User: What is the target, and what kind of site does the binder cover?

Expert: The target is saccharopine dehydrogenase. The site is a largely helical surface of hydrophobic side chains, with some polar residues and adjoining loops and strands. All structures and outcomes discussed here are computed predictions, plausible but untested by experiment.

User: Here is the target sequence: MKVVALGGCGAMGRATSWELAENEAIDDLLIADADIDSADEFAAELPGDVETARVDVTDHESVVETIADADVVANALPYAFNVAVMEACLDADCHYLDLGGLYHKTQDQLEYDDQFAEAGLTAVLGMGASPGLTNVATAMGASHLDEVESIHIRTGARGGGEGFAYSAKTILDELTMDPVVYEDGEYRTLDPLSGRETYTMPAPVGEVEGFHSIHSELATMPTTFPGVEDVDFRVAFSPDLVNICDVLIGLNLTSEEPVEYRGVETSPREFLDWHLDRQPKPGPAEEWKSFRVDVAGTEDGEHAQYRYSTVVESRLDDWGLKATAVWTGVPMGIAAVLVGQGDVTGAGAKPPEELFDPEQFIDELAEREIVIEGEQIE

And here is the starting minibinder, 70 residues long: SMLKRYLLLIVELFKNFADSMPLSAKEFALKALKMLVDKFPSYIDDEFFNIMAKQLDVTKEDFEEYKKEH

The two are predicted to dock like this:
Amino acid sequence: MKVVALGGCGAMGRATSWELAENEAIDDLLIADADIDSADEFAAELPGDVETARVDVTDHESVVETIADADVVANALPYAFNVAVMEACLDADCHYLDLGGLYHKTQDQLEYDDQFAEAGLTAVLGMGASPGLTNVATAMGASHLDEVESIHIRTGARGGGEGFAYSAKTILDELTMDPVVYEDGEYRTLDPLSGRETYTMPAPVGEVEGFHSIHSELATMPTTFPGVEDVDFRVAFSPDLVNICDVLIGLNLTSEEPVEYRGVETSPREFLDWHLDRQPKPGPAEEWKSFRVDVAGTEDGEHAQYRYSTVVESRLDDWGLKATAVWTGVPMGIAAVLVGQGDVTGAGAKPPEELFDPEQFIDELAEREIVIEGEQIE
Amino acid sequence: SMLKRYLLLIVELFKNFADSMPLSAKEFALKALKMLVDKFPSYIDDEFFNIMAKQLDVTKEDFEEYKKEH
Repeated sequence: MKVVALGGCGAMGRATSWELAENEAIDDLLIADADIDSADEFAAELPGDVETARVDVTDHESVVETIADADVVANALPYAFNVAVMEACLDADCHYLDLGGLYHKTQDQLEYDDQFAEAGLTAVLGMGASPGLTNVATAMGASHLDEVESIHIRTGARGGGEGFAYSAKTILDELTMDPVVYEDGEYRTLDPLSGRETYTMPAPVGEVEGFHSIHSELATMPTTFPGVEDVDFRVAFSPDLVNICDVLIGLNLTSEEPVEYRGVETSPREFLDWHLDRQPKPGPAEEWKSFRVDVAGTEDGEHAQYRYSTVVESRLDDWGLKATAVWTGVPMGIAAVLVGQGDVTGAGAKPPEELFDPEQFIDELAEREIVIEGEQIE
Repeated sequence: SMLKRYLLLIVELFKNFADSMPLSAKEFALKALKMLVDKFPSYIDDEFFNIMAKQLDVTKEDFEEYKKEH
């Protein structure tokens, strides 16, 4: 089969491209990016003859021409482009995958279900770590239950550098955006940094403190599992980082409201972003990323609860990639092959928990040393 | 340490925006010090506090008075 990796030389896309280039089911891999020099340099590092192309994702015809001969498109571009790429896939008769669309973009993408189904095409909406692995783990937990009553998703990390090492703008946005949860059968919007909870992740991550964060699993799981009463998501950052951000917020240094500063109109947030961008970046460091999904409900008339978890380590010596890239990009690569082989439950634009056999997916992940472990805890 | 660097970064950002904030520069500086002490109580010893207060042009007496009201 032929796969096109859009953004396949980007931070997350590199892991997808490595997985696809090492997979014997892939006859042809094309890495398409706006930065053709970066794509060419990266493709030279991959096994086999990997093709490259320049693509302008803002030009519909450019995208359609780039993907015209593909069986499957793996989209690792920023999520703002997800709908545009899906529309190009419909025009080019290609299957589609991406890494997620947060809560609101994912809702827009779900509206393409009928169009993809009528075309006999599958669009997998969010096949990274979270969403992605967490959706597969949830489906696995749910497979034991007659009815699903609650889903609790927790993530944590260890290592990977201190402070604002990878993206101060992105971390600040995550810490300031309003989370969405499903509580007592209803959607609720919460305050940033709310719902703080200490929880234990698998070693070596260990004990972390998390808080509610906006995430695309909330856009899909409440409808995928009818009758569910509670679905939530918590993410953990280091306590020092959270405290720093609390101080910045409390001093109004994250405000986007324009003010006059030395005769120039700007905002505290613009100045903060500018200043942080100029700070020294730490070098590469080992990283561990982990999730824990608790799925509870009824099994043969009794309450039951299952926990699925993983810990993923960086592949610095092999691929030169941190755990964040590995656990995000590898699942999309695996899923691209499964979709191209027809190993999905059907056509349409759907989340991973509706499309894959969770046991099969977990077995494929284990072959890539991504081990999701499960246990009944009630 | 990286934590000290980030705390001093917050002080530096304050100095750049203090005159454009709705509070007086002194009042804003005292608010910043209180938030830092409250969030990092075991890390900010007397010596480090004095460094930050000096950079913000406030005294420890000003800070103790501010704490009584806040």

In the binder's first helix, L9 rests against target H275. What does L9I do?

Expert: This substitution is expected to help. I9 keeps H275 and also reaches target Q279. Nearby, binder R5, Y6 and N16 gain packing against target P280, L276 and Y261, respectively, so the differently branched side chain may seat the whole helix more snugly. This mutant becomes the baseline, the best design so far, on which further substitutions are built and judged.

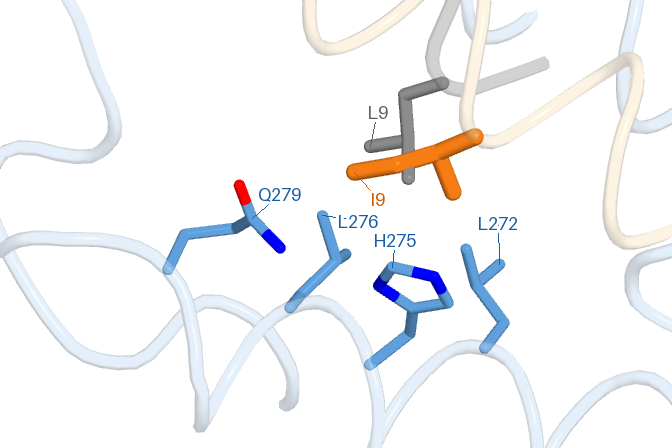
L9I beside target H275 and Q279, with the old side chain in gray, the new one in orange and target residues in blue. Dashes in these pictures mark polar contacts in a single prediction; the description keeps to bonds found in a majority of the models.

User: Binder F17, on the same helix, lies among target V259, T266, S267, P268 and F271. What about F17L?

Expert: It is expected to hurt badly. The mutant cannot be placed reliably on the target, so its contacts are unknown. Leucine is hydrophobic too, but probably lacks the broad, flat surface needed to span this patch. The baseline keeps F17.

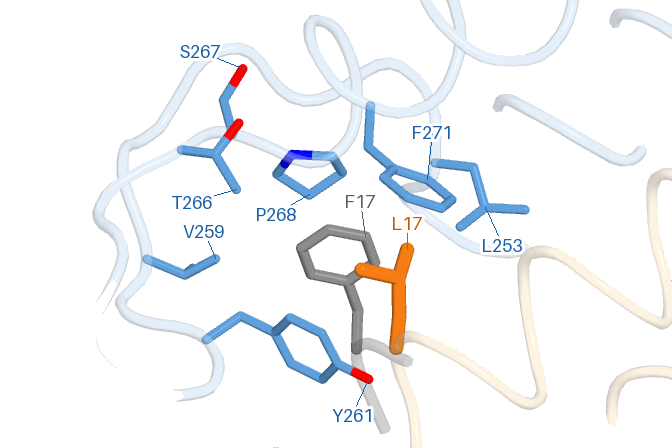
F17L among target V259, T266, S267, P268 and F271.

User: Suppose L13T and F28Y come together. Binder L13 touches target L253, F271 and L272, while binder F28, in the second helix, touches target L251.

Expert: Together they are expected to help, and both enter the baseline. T13 retains L253 and F271, and Y28 has no consistent partner in this prediction. Binder I9 picks up target L276, binder E12 meets target F271, and binder Y43 hydrogen-bonds to target D240. In exchange, binder I10 loses target V247, and binder K31 loses its hold on target G250 and L251. These scattered changes suggest a small shift in how the binder sits, but neither substitution can be credited alone.

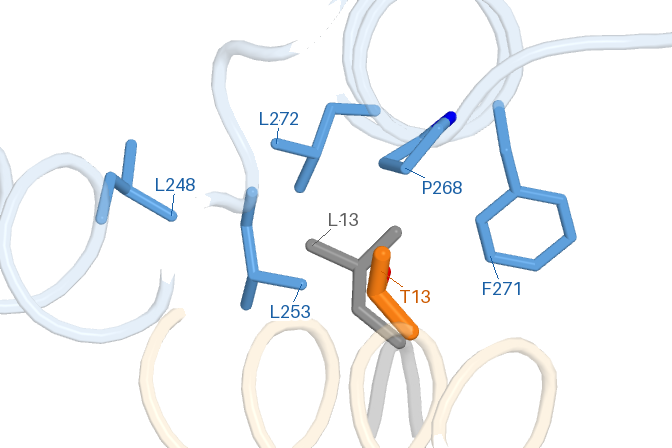
L13T near target L253, F271 and L272.

User: Binder K31, in the second helix, now only grazes target G250. How does K31S fare?

Expert: No real change is expected. S31 makes no lasting contact with the target, and the lysine was probably contributing too little to be missed. K31 stays.

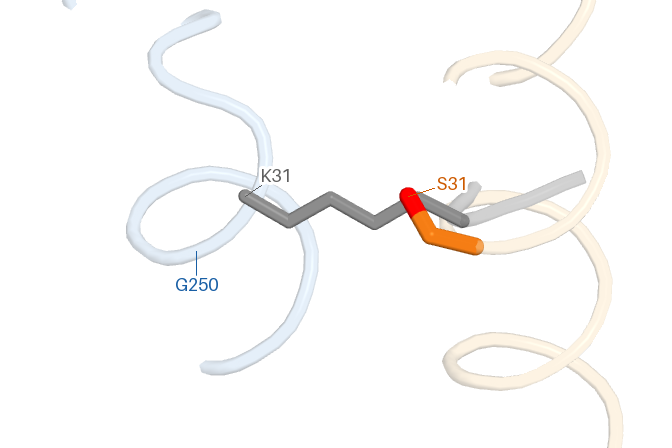
K31S beside target G250.

User: Near the start of the first helix, binder L3 leans on target D240 and I244. What happens with L3I?

Expert: This one is expected to help greatly, and I3 joins the baseline. It keeps D240 and loses I244, so the contacts do not explain the gain. Branching closer to the backbone may simply fit this spot better.

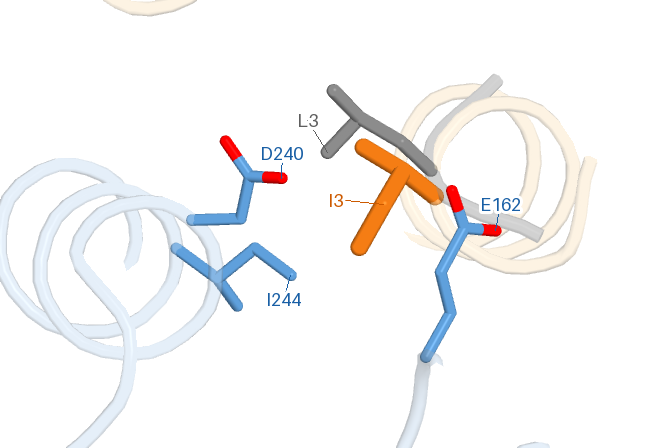
L3I with target E162, D240 and I244.

User: One turn along, binder Y6 contacts target G163, F164, I244 and L276, and hydrogen-bonds to the F164 backbone. And Y6W?

Expert: Tryptophan is expected to hurt severely. W6 still touches F164, I244 and L276 and adds target L172, while binder I10 regains target V247. However, the G163 contact and the hydrogen bond disappear. Tyrosine likely suits this position because its ring packs while its hydroxyl reaches the target backbone, a geometry the bulkier indole does not reproduce. Y6 is retained.

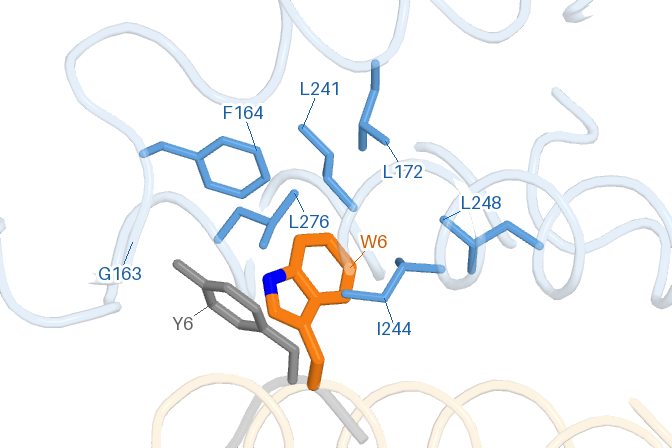
Y6W among target G163, F164, L172, I244 and L276.

User: Binder N16, in the first helix, lies against target Y261 and hydrogen-bonds to it. Does N16Q matter?

Expert: It is expected to make little difference. Q16 preserves both interactions and also touches target F271. Either amide can apparently serve Y261, and the longer chain's flexibility may offset its extra packing. The baseline keeps N16.

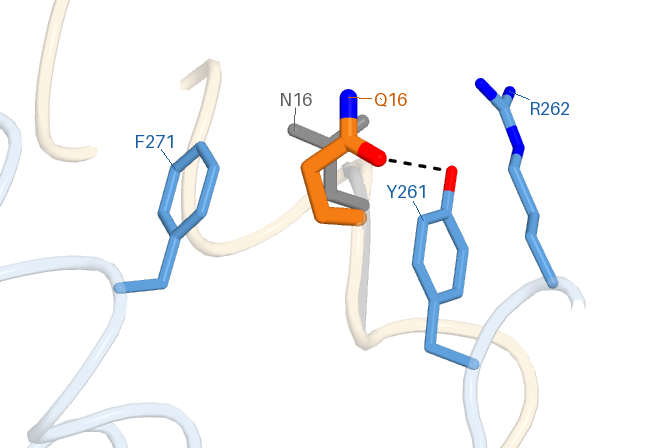
N16Q near target Y261 and F271.

User: In the current baseline, binder T13 rests on target F271. What does T13V do?

Expert: The expected effect is neutral. V13 contacts target L253 and L272 as well as F271, and binder N16 also meets F271. Valine has nearly the shape of threonine, with a methyl in place of the hydroxyl, which suggests that polarity matters little at this size. T13 remains.

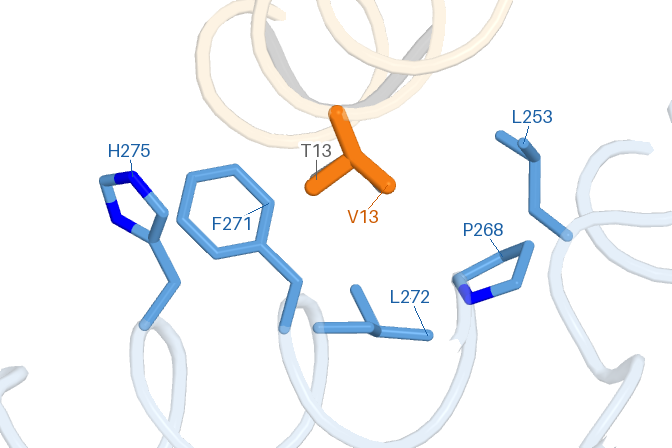
T13V beside target L253, F271 and L272.

User: Binder Y28 now hydrogen-bonds to the backbone of target L251. What about Y28V?

Expert: It is expected neither to help nor to hurt, so Y28 stays. V28 has no stable target contact, binder F14 gains target L253, and binder F40 loses target D240. The ring and its hydrogen bond seem dispensable here, perhaps because water can satisfy that backbone just as well.

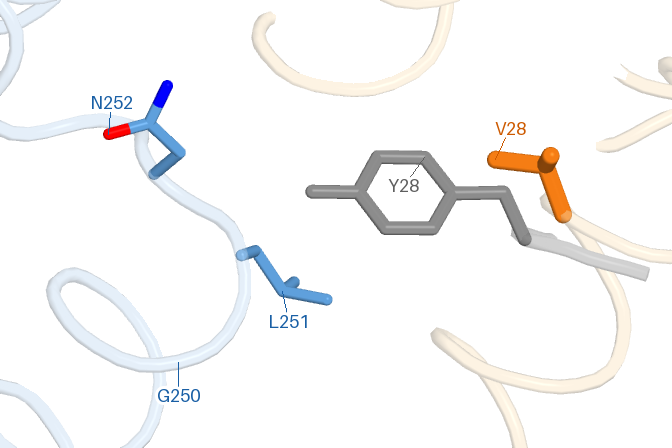
Y28V near target G250, L251 and N252.

User: Further down the second helix, binder M35 covers target V247, G250 and L251. How does M35K compare?

Expert: That substitution is expected to hurt. K35 holds on to G250 and L251 but loses V247. Although lysine is similarly long and flexible, its charged tip probably favors water over this nonpolar patch. M35 is kept.

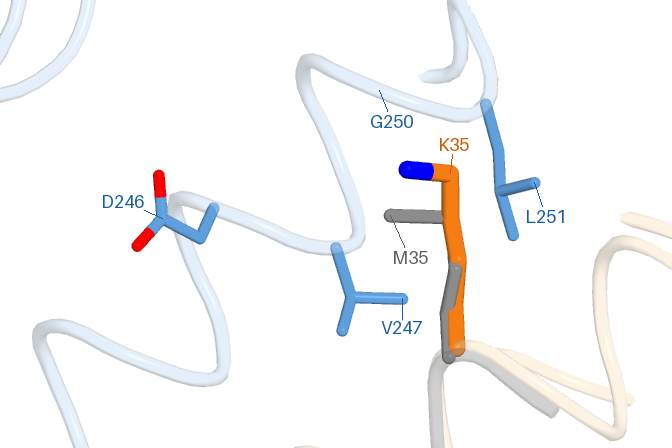
M35K against target V247, G250 and L251.

User: Binder K39, at the end of that helix, touches target N243 and V247, forms a salt bridge with target D246, and hydrogen-bonds through its backbone to N243. What happens with K39Y?

Expert: The mutant is expected to do about as well as the baseline, which keeps K39. Y39 preserves the backbone bond and lies against N243, D246 and V247. The salt bridge goes, as does the contact between binder L36 and V247. Ring packing may compensate, or the charge pair may be worth little.

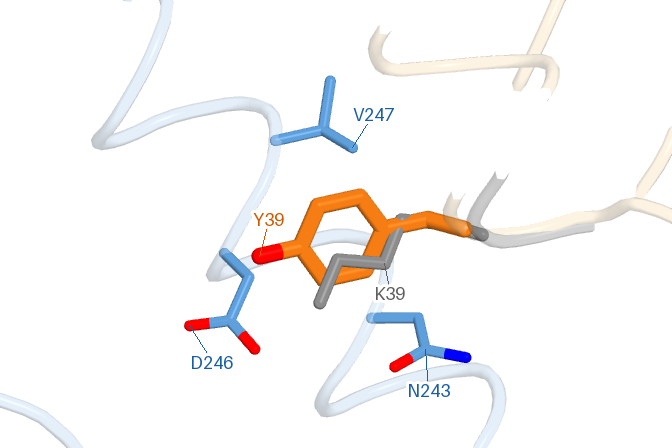
K39Y with target N243, D246 and V247.

User: Back in the first helix, binder F14 touches target L251. What does F14A do?

Expert: Alanine is expected to help, and it is carried into the baseline. A14 itself only brushes target L253. Elsewhere, binder I3 gains packing and a backbone hydrogen bond with target E162, and M21, in the binder's loop, meets target N252. Removing the ring plausibly lets other parts of the binder settle closer.

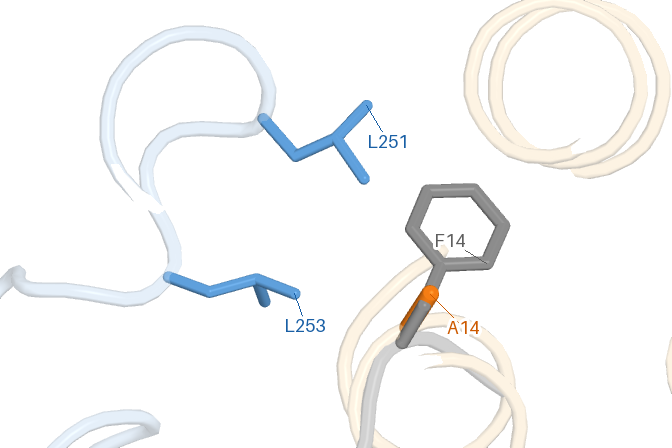
F14A beside target L251 and L253.

User: With binder A14 just brushing target L253, what about A14W?

Expert: It is expected to hurt a great deal, so A14 stays. Despite its size, W14 still hardly reaches L253. Binder I3 loses its hydrogen bond to target E162, binder M21 loses target N252, and binder K31 loses a hydrogen bond that it makes to the target G250 backbone in the baseline. With alanine ahead of both phenylalanine and tryptophan, bulk here probably disturbs how the binder sits.

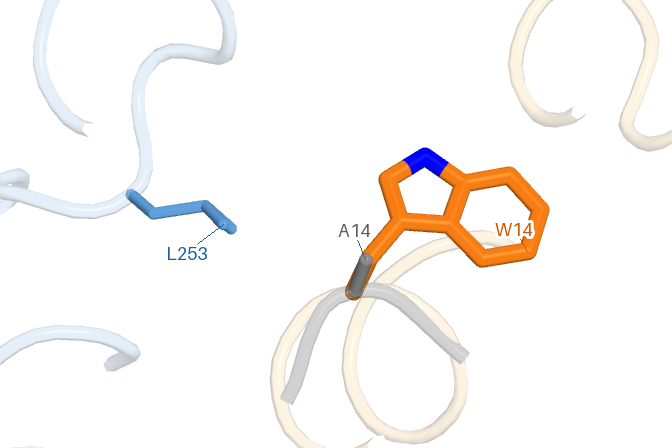
A14W beside target L253.

User: Which design is best overall?

Expert: The one carrying L3I, L9I, L13T, F14A and F28Y, which is predicted to be far better than the start and has a confidently modelled interface.

Its sequence is: SMIKRYLLIIVETAKNFADSMPLSAKEYALKALKMLVDKFPSYIDDEFFNIMAKQLDVTKEDFEEYKKEH

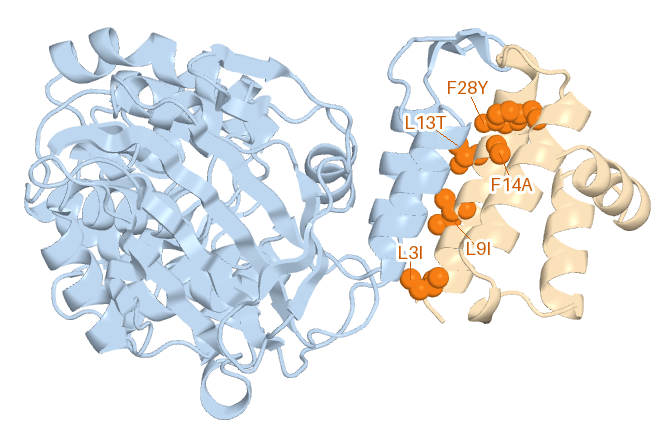
The whole final complex, with the target in pale blue, the binder in pale orange and side chains that differ from the start as orange spheres.

User: So what does this target want from a binder?

Expert: The predictions favor two aromatic anchors on the binder's first helix: Y6, whose hydroxyl reaches the target F164 backbone, and F17, spread across the patch around target P268 and F271. They prefer isoleucine to leucine at binder position 9 and especially at 3, and a small side chain at 14. On the second helix, they favor nonpolar M35 over target V247 and L251.

Other binder positions look more forgiving. T13 and Y28 are expected to help as a pair, though valine does about as well at either. Position 16 accepts either amide, 31 accepts lysine or serine, and 39 accepts lysine or tyrosine. The predictions argue against tryptophan at 6 or 14, leucine at 17 and lysine at 35.